Fitting a minibinder to a dockerin surface

A surface built largely from leucine, valine, alanine and aromatic side chains poses a problem of shape: a binder must cover the greasy patches while accommodating the polar groups among them. The target presenting this surface is a dockerin domain-containing protein from Ruminococcus flavefaciens.

Target sequence: MDDQFLLGDVNGDKQINAVDVLSVLAYYALIFTDKDGDYNQQQKKPADVNNDGAINAVDVSNILAYYAYVSTTKENVAALEEYIKTK

Starting binder, a helical protein of 91 residues: SPHLDKAVDIAIKGKKKVADKIKAGVPNDEVIADATNTIADVADEFVKAGPKAKKAGKELANLVVNNLKAVPGLSDKVKKAIDKTKKVANS

All structures and binding effects here are computed, not measured. Substitutions always refer to the binder, and each variant is made from and compared with the incumbent, the best design so far.

The first variant combines N28K, A35M and L60K. Binder Asn28 hydrogen-bonds to target Tyr67 and Ser71, Ala35 rests on target Leu22, and Leu60 covers target Ala57 and Val60. Predicted affinity decreases sharply, and the starting design stays. The model cannot place this binder reliably, so its contacts are unknown. Burying a lysine at position 60 could be costly, but any of the three changes may contribute.

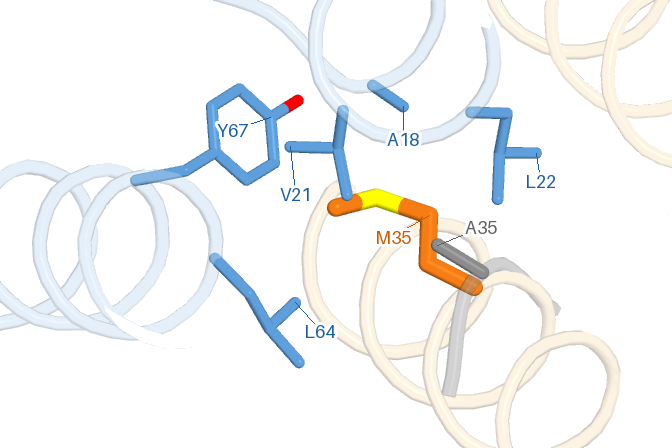
A35M near target Ala18, Val21, Leu22, Leu64 and Tyr67, with the old side chain gray, the new one orange and target residues blue. Dashes in these pictures mark polar contacts in a single prediction; the text goes by what most predictions agree on, which may be fewer bonds.

Next come I12Q in helix 1, where isoleucine grazes target Ala26, and T38I in helix 2, where threonine lies against target Leu22. The pair is predicted to boost binding and becomes the incumbent. Both new residues keep the same partners, while binder Ala35 and Ile39 lose their steady contacts. Isoleucine plausibly suits a leucine neighbor better than a hydroxyl-bearing threonine does, and glutamine may suit a peripheral position, but their effects are not separated.

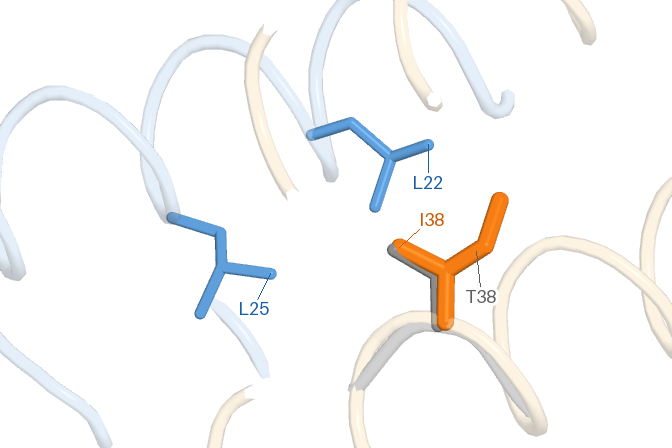
T38I beside target Leu22 and Leu25.

I22F alters a helix 1 residue touching target Asn17, while L68A shortens a helix 3 residue touching target Leu64. Predicted affinity decreases, and neither is kept. Phe22 additionally reaches target Gln15, but Ala68 makes no lasting contact. The loss of a leucine-to-leucine contact may outweigh anything the ring adds.

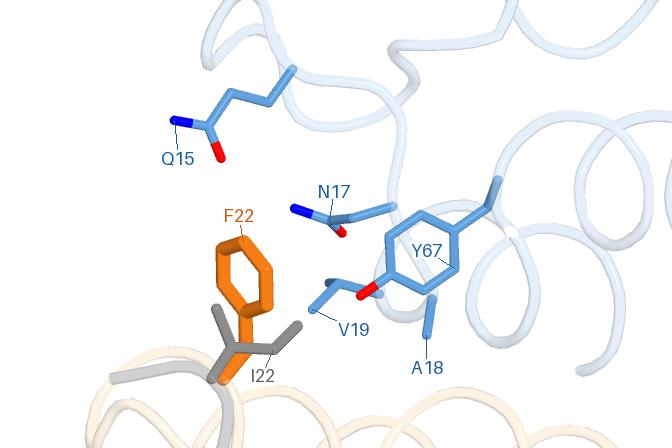
I22F with target Gln15, Asn17, Ala18, Val19 and Tyr67.

V71I enlarges a loop residue that sits on target Ala65, Ala68 and Tyr69. Predicted affinity is essentially unchanged, so the incumbent stands. Isoleucine meets the same three residues, although neighboring binder Pro72 loses its backbone hydrogen bond to target Thr72. This patch seems to accept either branched hydrophobe.

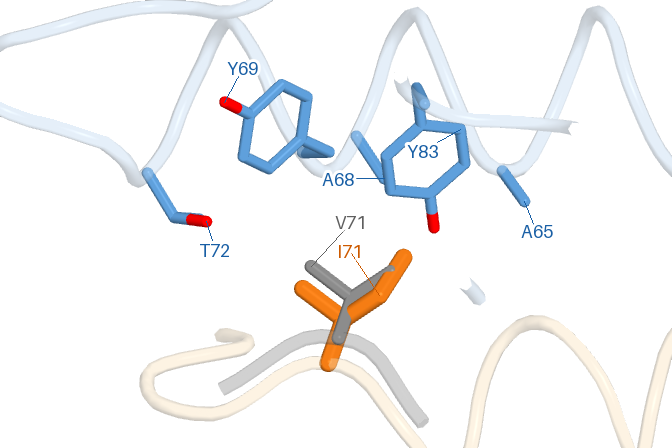
V71I among target Ala65, Ala68, Tyr69, Thr72 and Tyr83.

V18E and A35P are tried together. Binder Val18, in helix 1, contacts target Ala18, Val19 and Leu22, whereas Ala35, in helix 2, now only brushes target Ala18, Leu22 and Leu64. The variant is predicted to diminish binding and is set aside. Pro35 engages its three neighbors more fully, but Glu18 loses target Val19, and binder Asn28 lets go of target Tyr67. A carboxylate on a nonpolar patch and a proline inside a helix are both plausible liabilities.

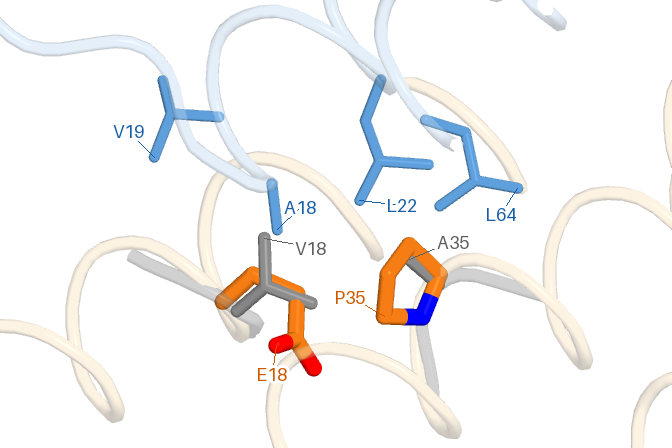
V18E and A35P facing target Ala18, Val19, Leu22 and Leu64.

A11V adds bulk in helix 1, where alanine meets target Leu25 and Ala26. Predicted affinity decreases, and alanine stays. Valine also reaches target Leu22, yet binder Val18 loses target Val19 and binder Phe46 loses target Tyr28. The larger side chain may wedge the surfaces apart, gaining a contact locally at a cost elsewhere.

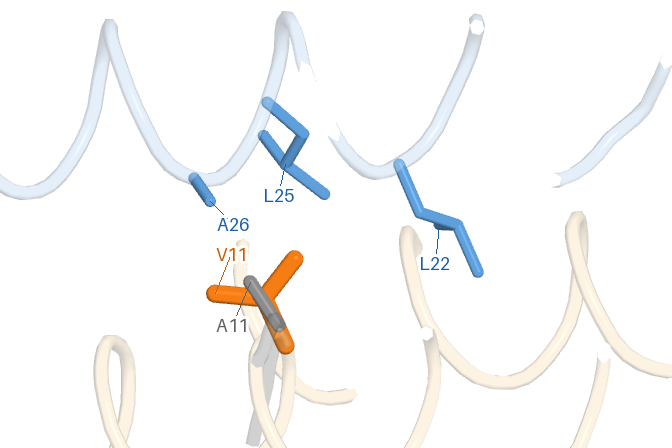
A11V against target Leu22, Leu25 and Ala26.

In helix 3, L60W replaces the leucine on target Ala57 and Val60, and V64T replaces the valine on target Ser61. Together they are predicted to diminish binding, and both are dropped. Trp60 trades target Val60 for Leu25. Thr64 hydrogen-bonds to target Ser61, but binder Asn67 loses its own bond to that serine. The hydrogen bond thus appears merely to change hands, while the bulky ring may disturb the fit.

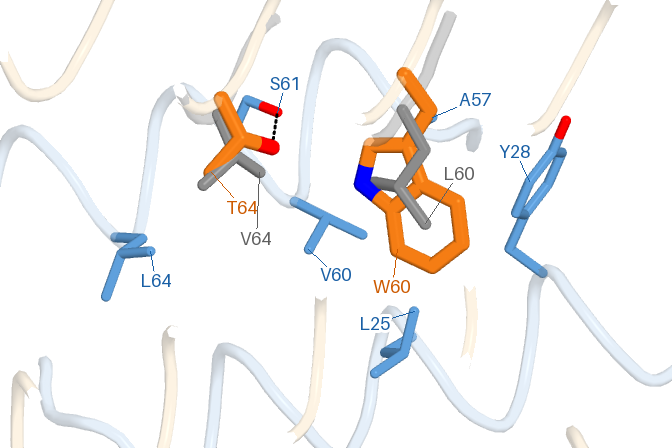
L60W and V64T with target Leu25, Tyr28, Ala57, Val60, Ser61 and Leu64.

Another variant joins V31A, N67D and V71I. Binder Val31 leans on target Tyr67, Asn67 hydrogen-bonds to target Ser61, Asn62 and Lys87, and Val71 occupies the patch around target Ala68. Predicted affinity increases, and all three enter the incumbent. Ala31 and Ile71 retain their partners, while Asp67 keeps the Ser61 bond and forms a salt bridge with Lys87. Binder Ala35 and Ile39 regain their contacts, though Val18 loses some. Charge pairing is an attractive explanation, especially as V71I alone made little difference, but the smaller residue at 31 could also help the helices settle.

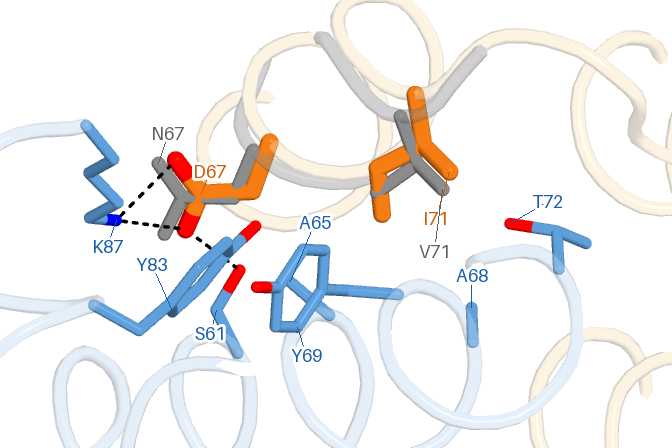
N67D and V71I with target Ser61, Ala65, Ala68, Tyr69, Thr72, Tyr83 and Lys87.

A11G, Q12Y and L68N follow. Binder Ala11 contacts target Leu25 and Ala26, Gln12 skims target Ala26 and Leu30, and Leu68 rests on target Leu64. This combination is predicted to diminish binding greatly and is discarded. Tyr12 gains a hydrogen bond to target Asp38, but Gly11 makes only glancing contact, and Asn68 puts an amide against target Leu64 and Ala65. Lost nonpolar contact and a helix loosened by glycine may both contribute.

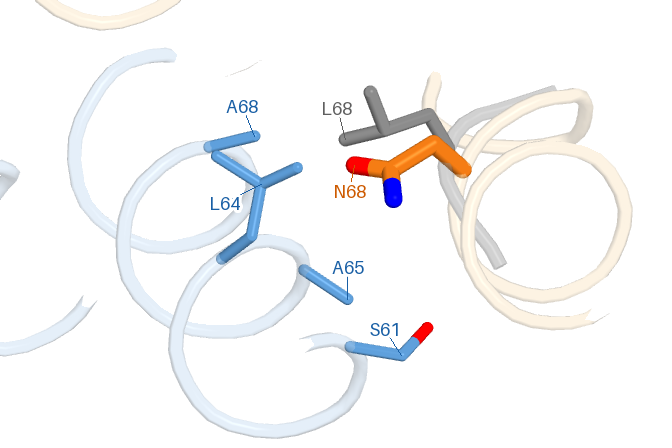
L68N beside target Ser61, Leu64, Ala65 and Ala68.

A11V returns on the current incumbent, whose alanine still meets target Leu25 and Ala26. Once more predicted affinity decreases, and the substitution is not kept. Valine again adds target Leu22 while binder Phe46 loses target Tyr28. The same pattern in two backgrounds supports the inference that space here is tight.

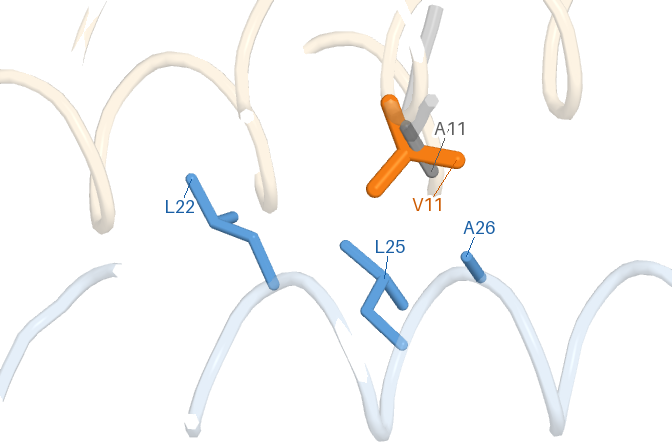
A11V with target Leu22, Leu25 and Ala26.

N28D and L74E introduce two acids. Binder Asn28, in helix 2, hydrogen-bonds to target Tyr67 and Ser71, and loop residue Leu74 lightly touches target Ala68 and Thr72. The pair is predicted to diminish binding, leaving the incumbent in place. Asp28 keeps only the hydrogen bond to Tyr67, Glu74 has no consistent partner, and binder Pro72 loses its backbone bond. Unlike Asp67, neither acid finds a positive partner on the target, which may explain the cost.

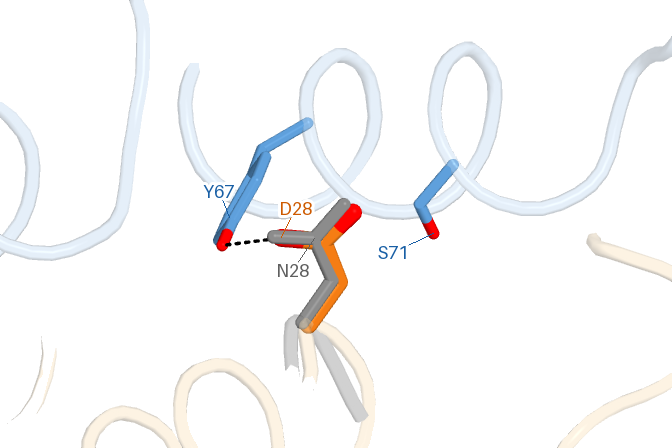
N28D next to target Tyr67 and Ser71.

I22R changes the residue on target Asn17, and I71E the one on target Ala65, Ala68 and Tyr69. Predicted affinity decreases, so both isoleucines remain. Arg22 still touches Asn17. Glu71 hydrogen-bonds to target Tyr83 but leaves both alanines, and the new bond may not repay uncovering them.

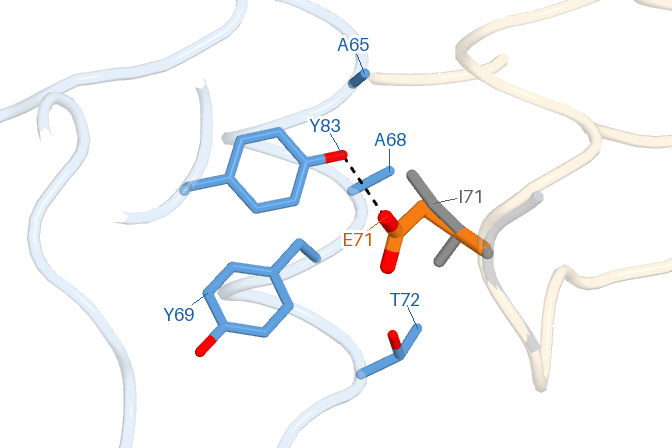
I71E near target Ala65, Ala68, Tyr69, Thr72 and Tyr83.

P27S changes a loop proline that has no regular contact with the target. Predicted affinity holds about level, and the proline is retained. Serine also stays clear of the target. Binder Ile22 loses its contact and Asn28 its bond to target Ser71, suggesting that these interactions contribute little.

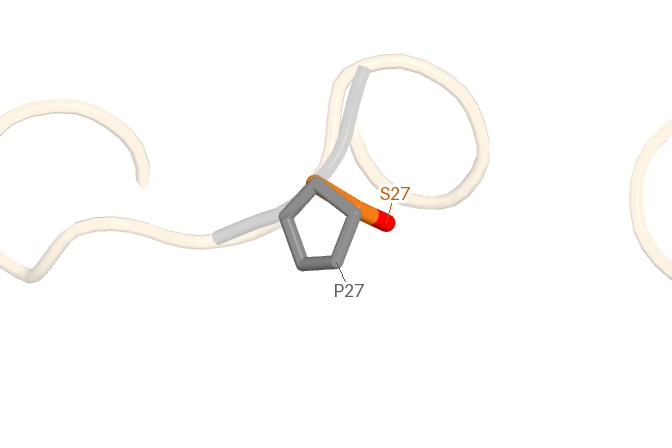
P27S, with no target residue near enough to be drawn.

T36K replaces a helix 2 threonine that just reaches target Leu64. Predicted affinity decreases steeply, and the variant is abandoned. Lysine lies more fully against Leu64, with no other contact changing. The contacts do not explain so large an effect, though a charge beside this leucine may be poorly solvated.

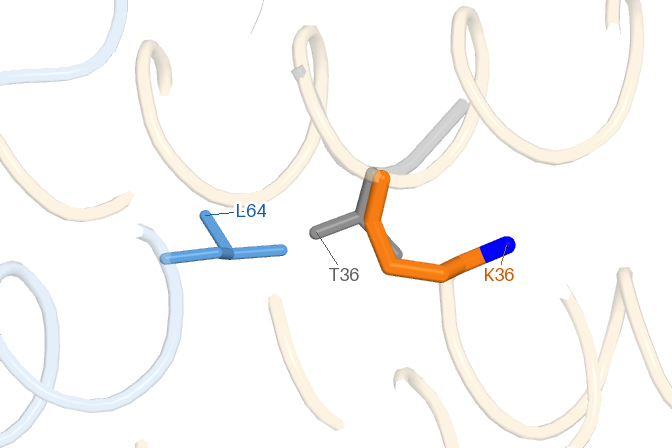
T36K beside target Leu64.

I71S changes the loop isoleucine covering target Ala65, Ala68 and Tyr69. It is predicted to diminish binding and is not adopted. Serine only brushes these residues and target Tyr83. This isolated change suggests that the patch needs nonpolar bulk, consistent with valine serving about as well as isoleucine and with the glutamate variant falling short.

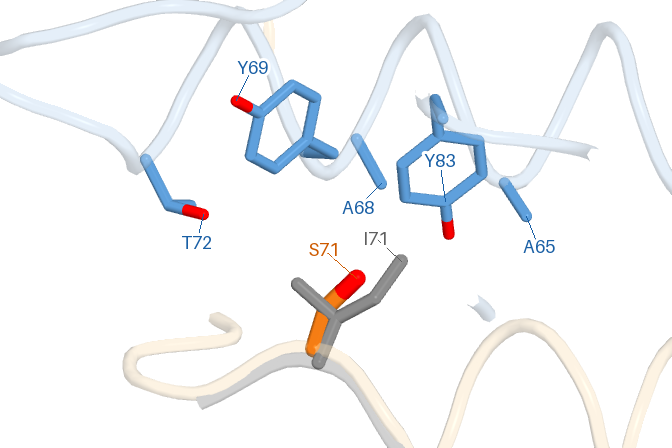
I71S with target Ala65, Ala68, Tyr69, Thr72 and Tyr83.

A7V enlarges a helix 1 alanine that makes no sustained contact with the target. Predicted affinity increases, and this variant becomes the incumbent. Val7 reaches target Ala29, which binder Phe46 no longer touches, and binder Val18 regains target Ala18. Valine probably fills spare room here, whereas one helical turn away at position 11, alanine already spans the gap.

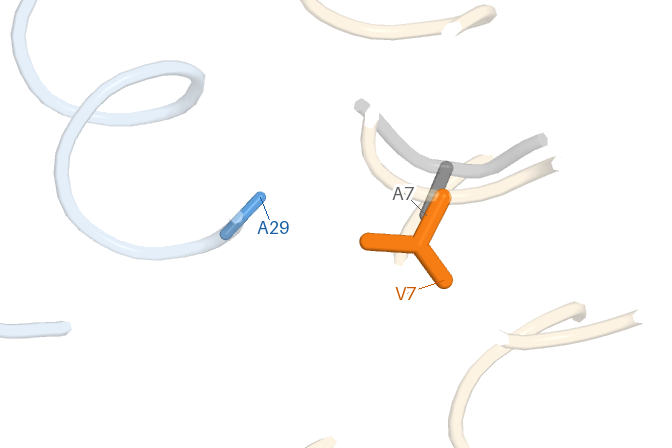
A7V against target Ala29.

The best design overall carries A7V, I12Q, V31A, T38I, N67D and V71I. Its interface is modelled with confidence, and its predicted affinity is far above that of the start.

Final sequence: SPHLDKVVDIAQKGKKKVADKIKAGVPNDEAIADATNIIADVADEFVKAGPKAKKAGKELANLVVNDLKAIPGLSDKVKKAIDKTKKVANS

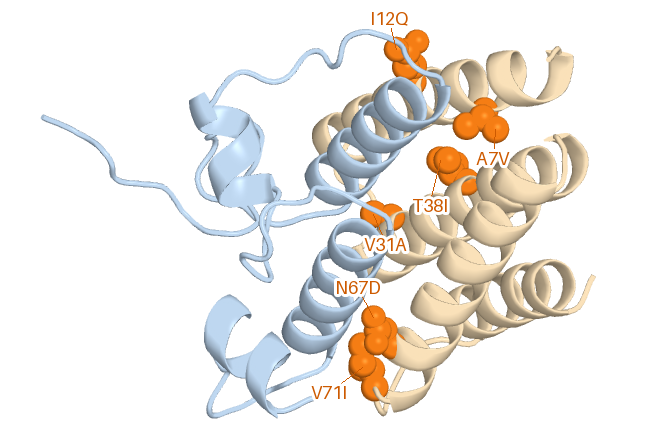
The final complex, with the target pale blue, the binder pale orange and side chains that differ from the start as orange spheres.

The predictions favor nonpolar coverage sized to each position. Single substitutions give the firmest guidance: valine at binder position 7 against target Ala29, a small alanine at 11 against target Leu25 and Ala26, and valine or isoleucine at 71 over target Ala65, Ala68 and Tyr69. Combined substitutions point more tentatively to valine at 18 and isoleucine at 38 on target Leu22, leucine at 60 on target Val60, and leucine at 68 on target Leu64. Binder Leu4 and Phe46 on target Phe32, and Ile32 on target Tyr67, also form part of the modelled interface but were never varied.

Polar residues appear to fit where they have a partner, as binder Asp67 does with target Ser61 and Lys87, and Asn28 with target Tyr67. The predictions argue against valine at 11, serine at 71 and lysine at 36, and more broadly against unpaired charges on the nonpolar face or a new hydrogen bond that comes at the expense of close hydrophobic contact.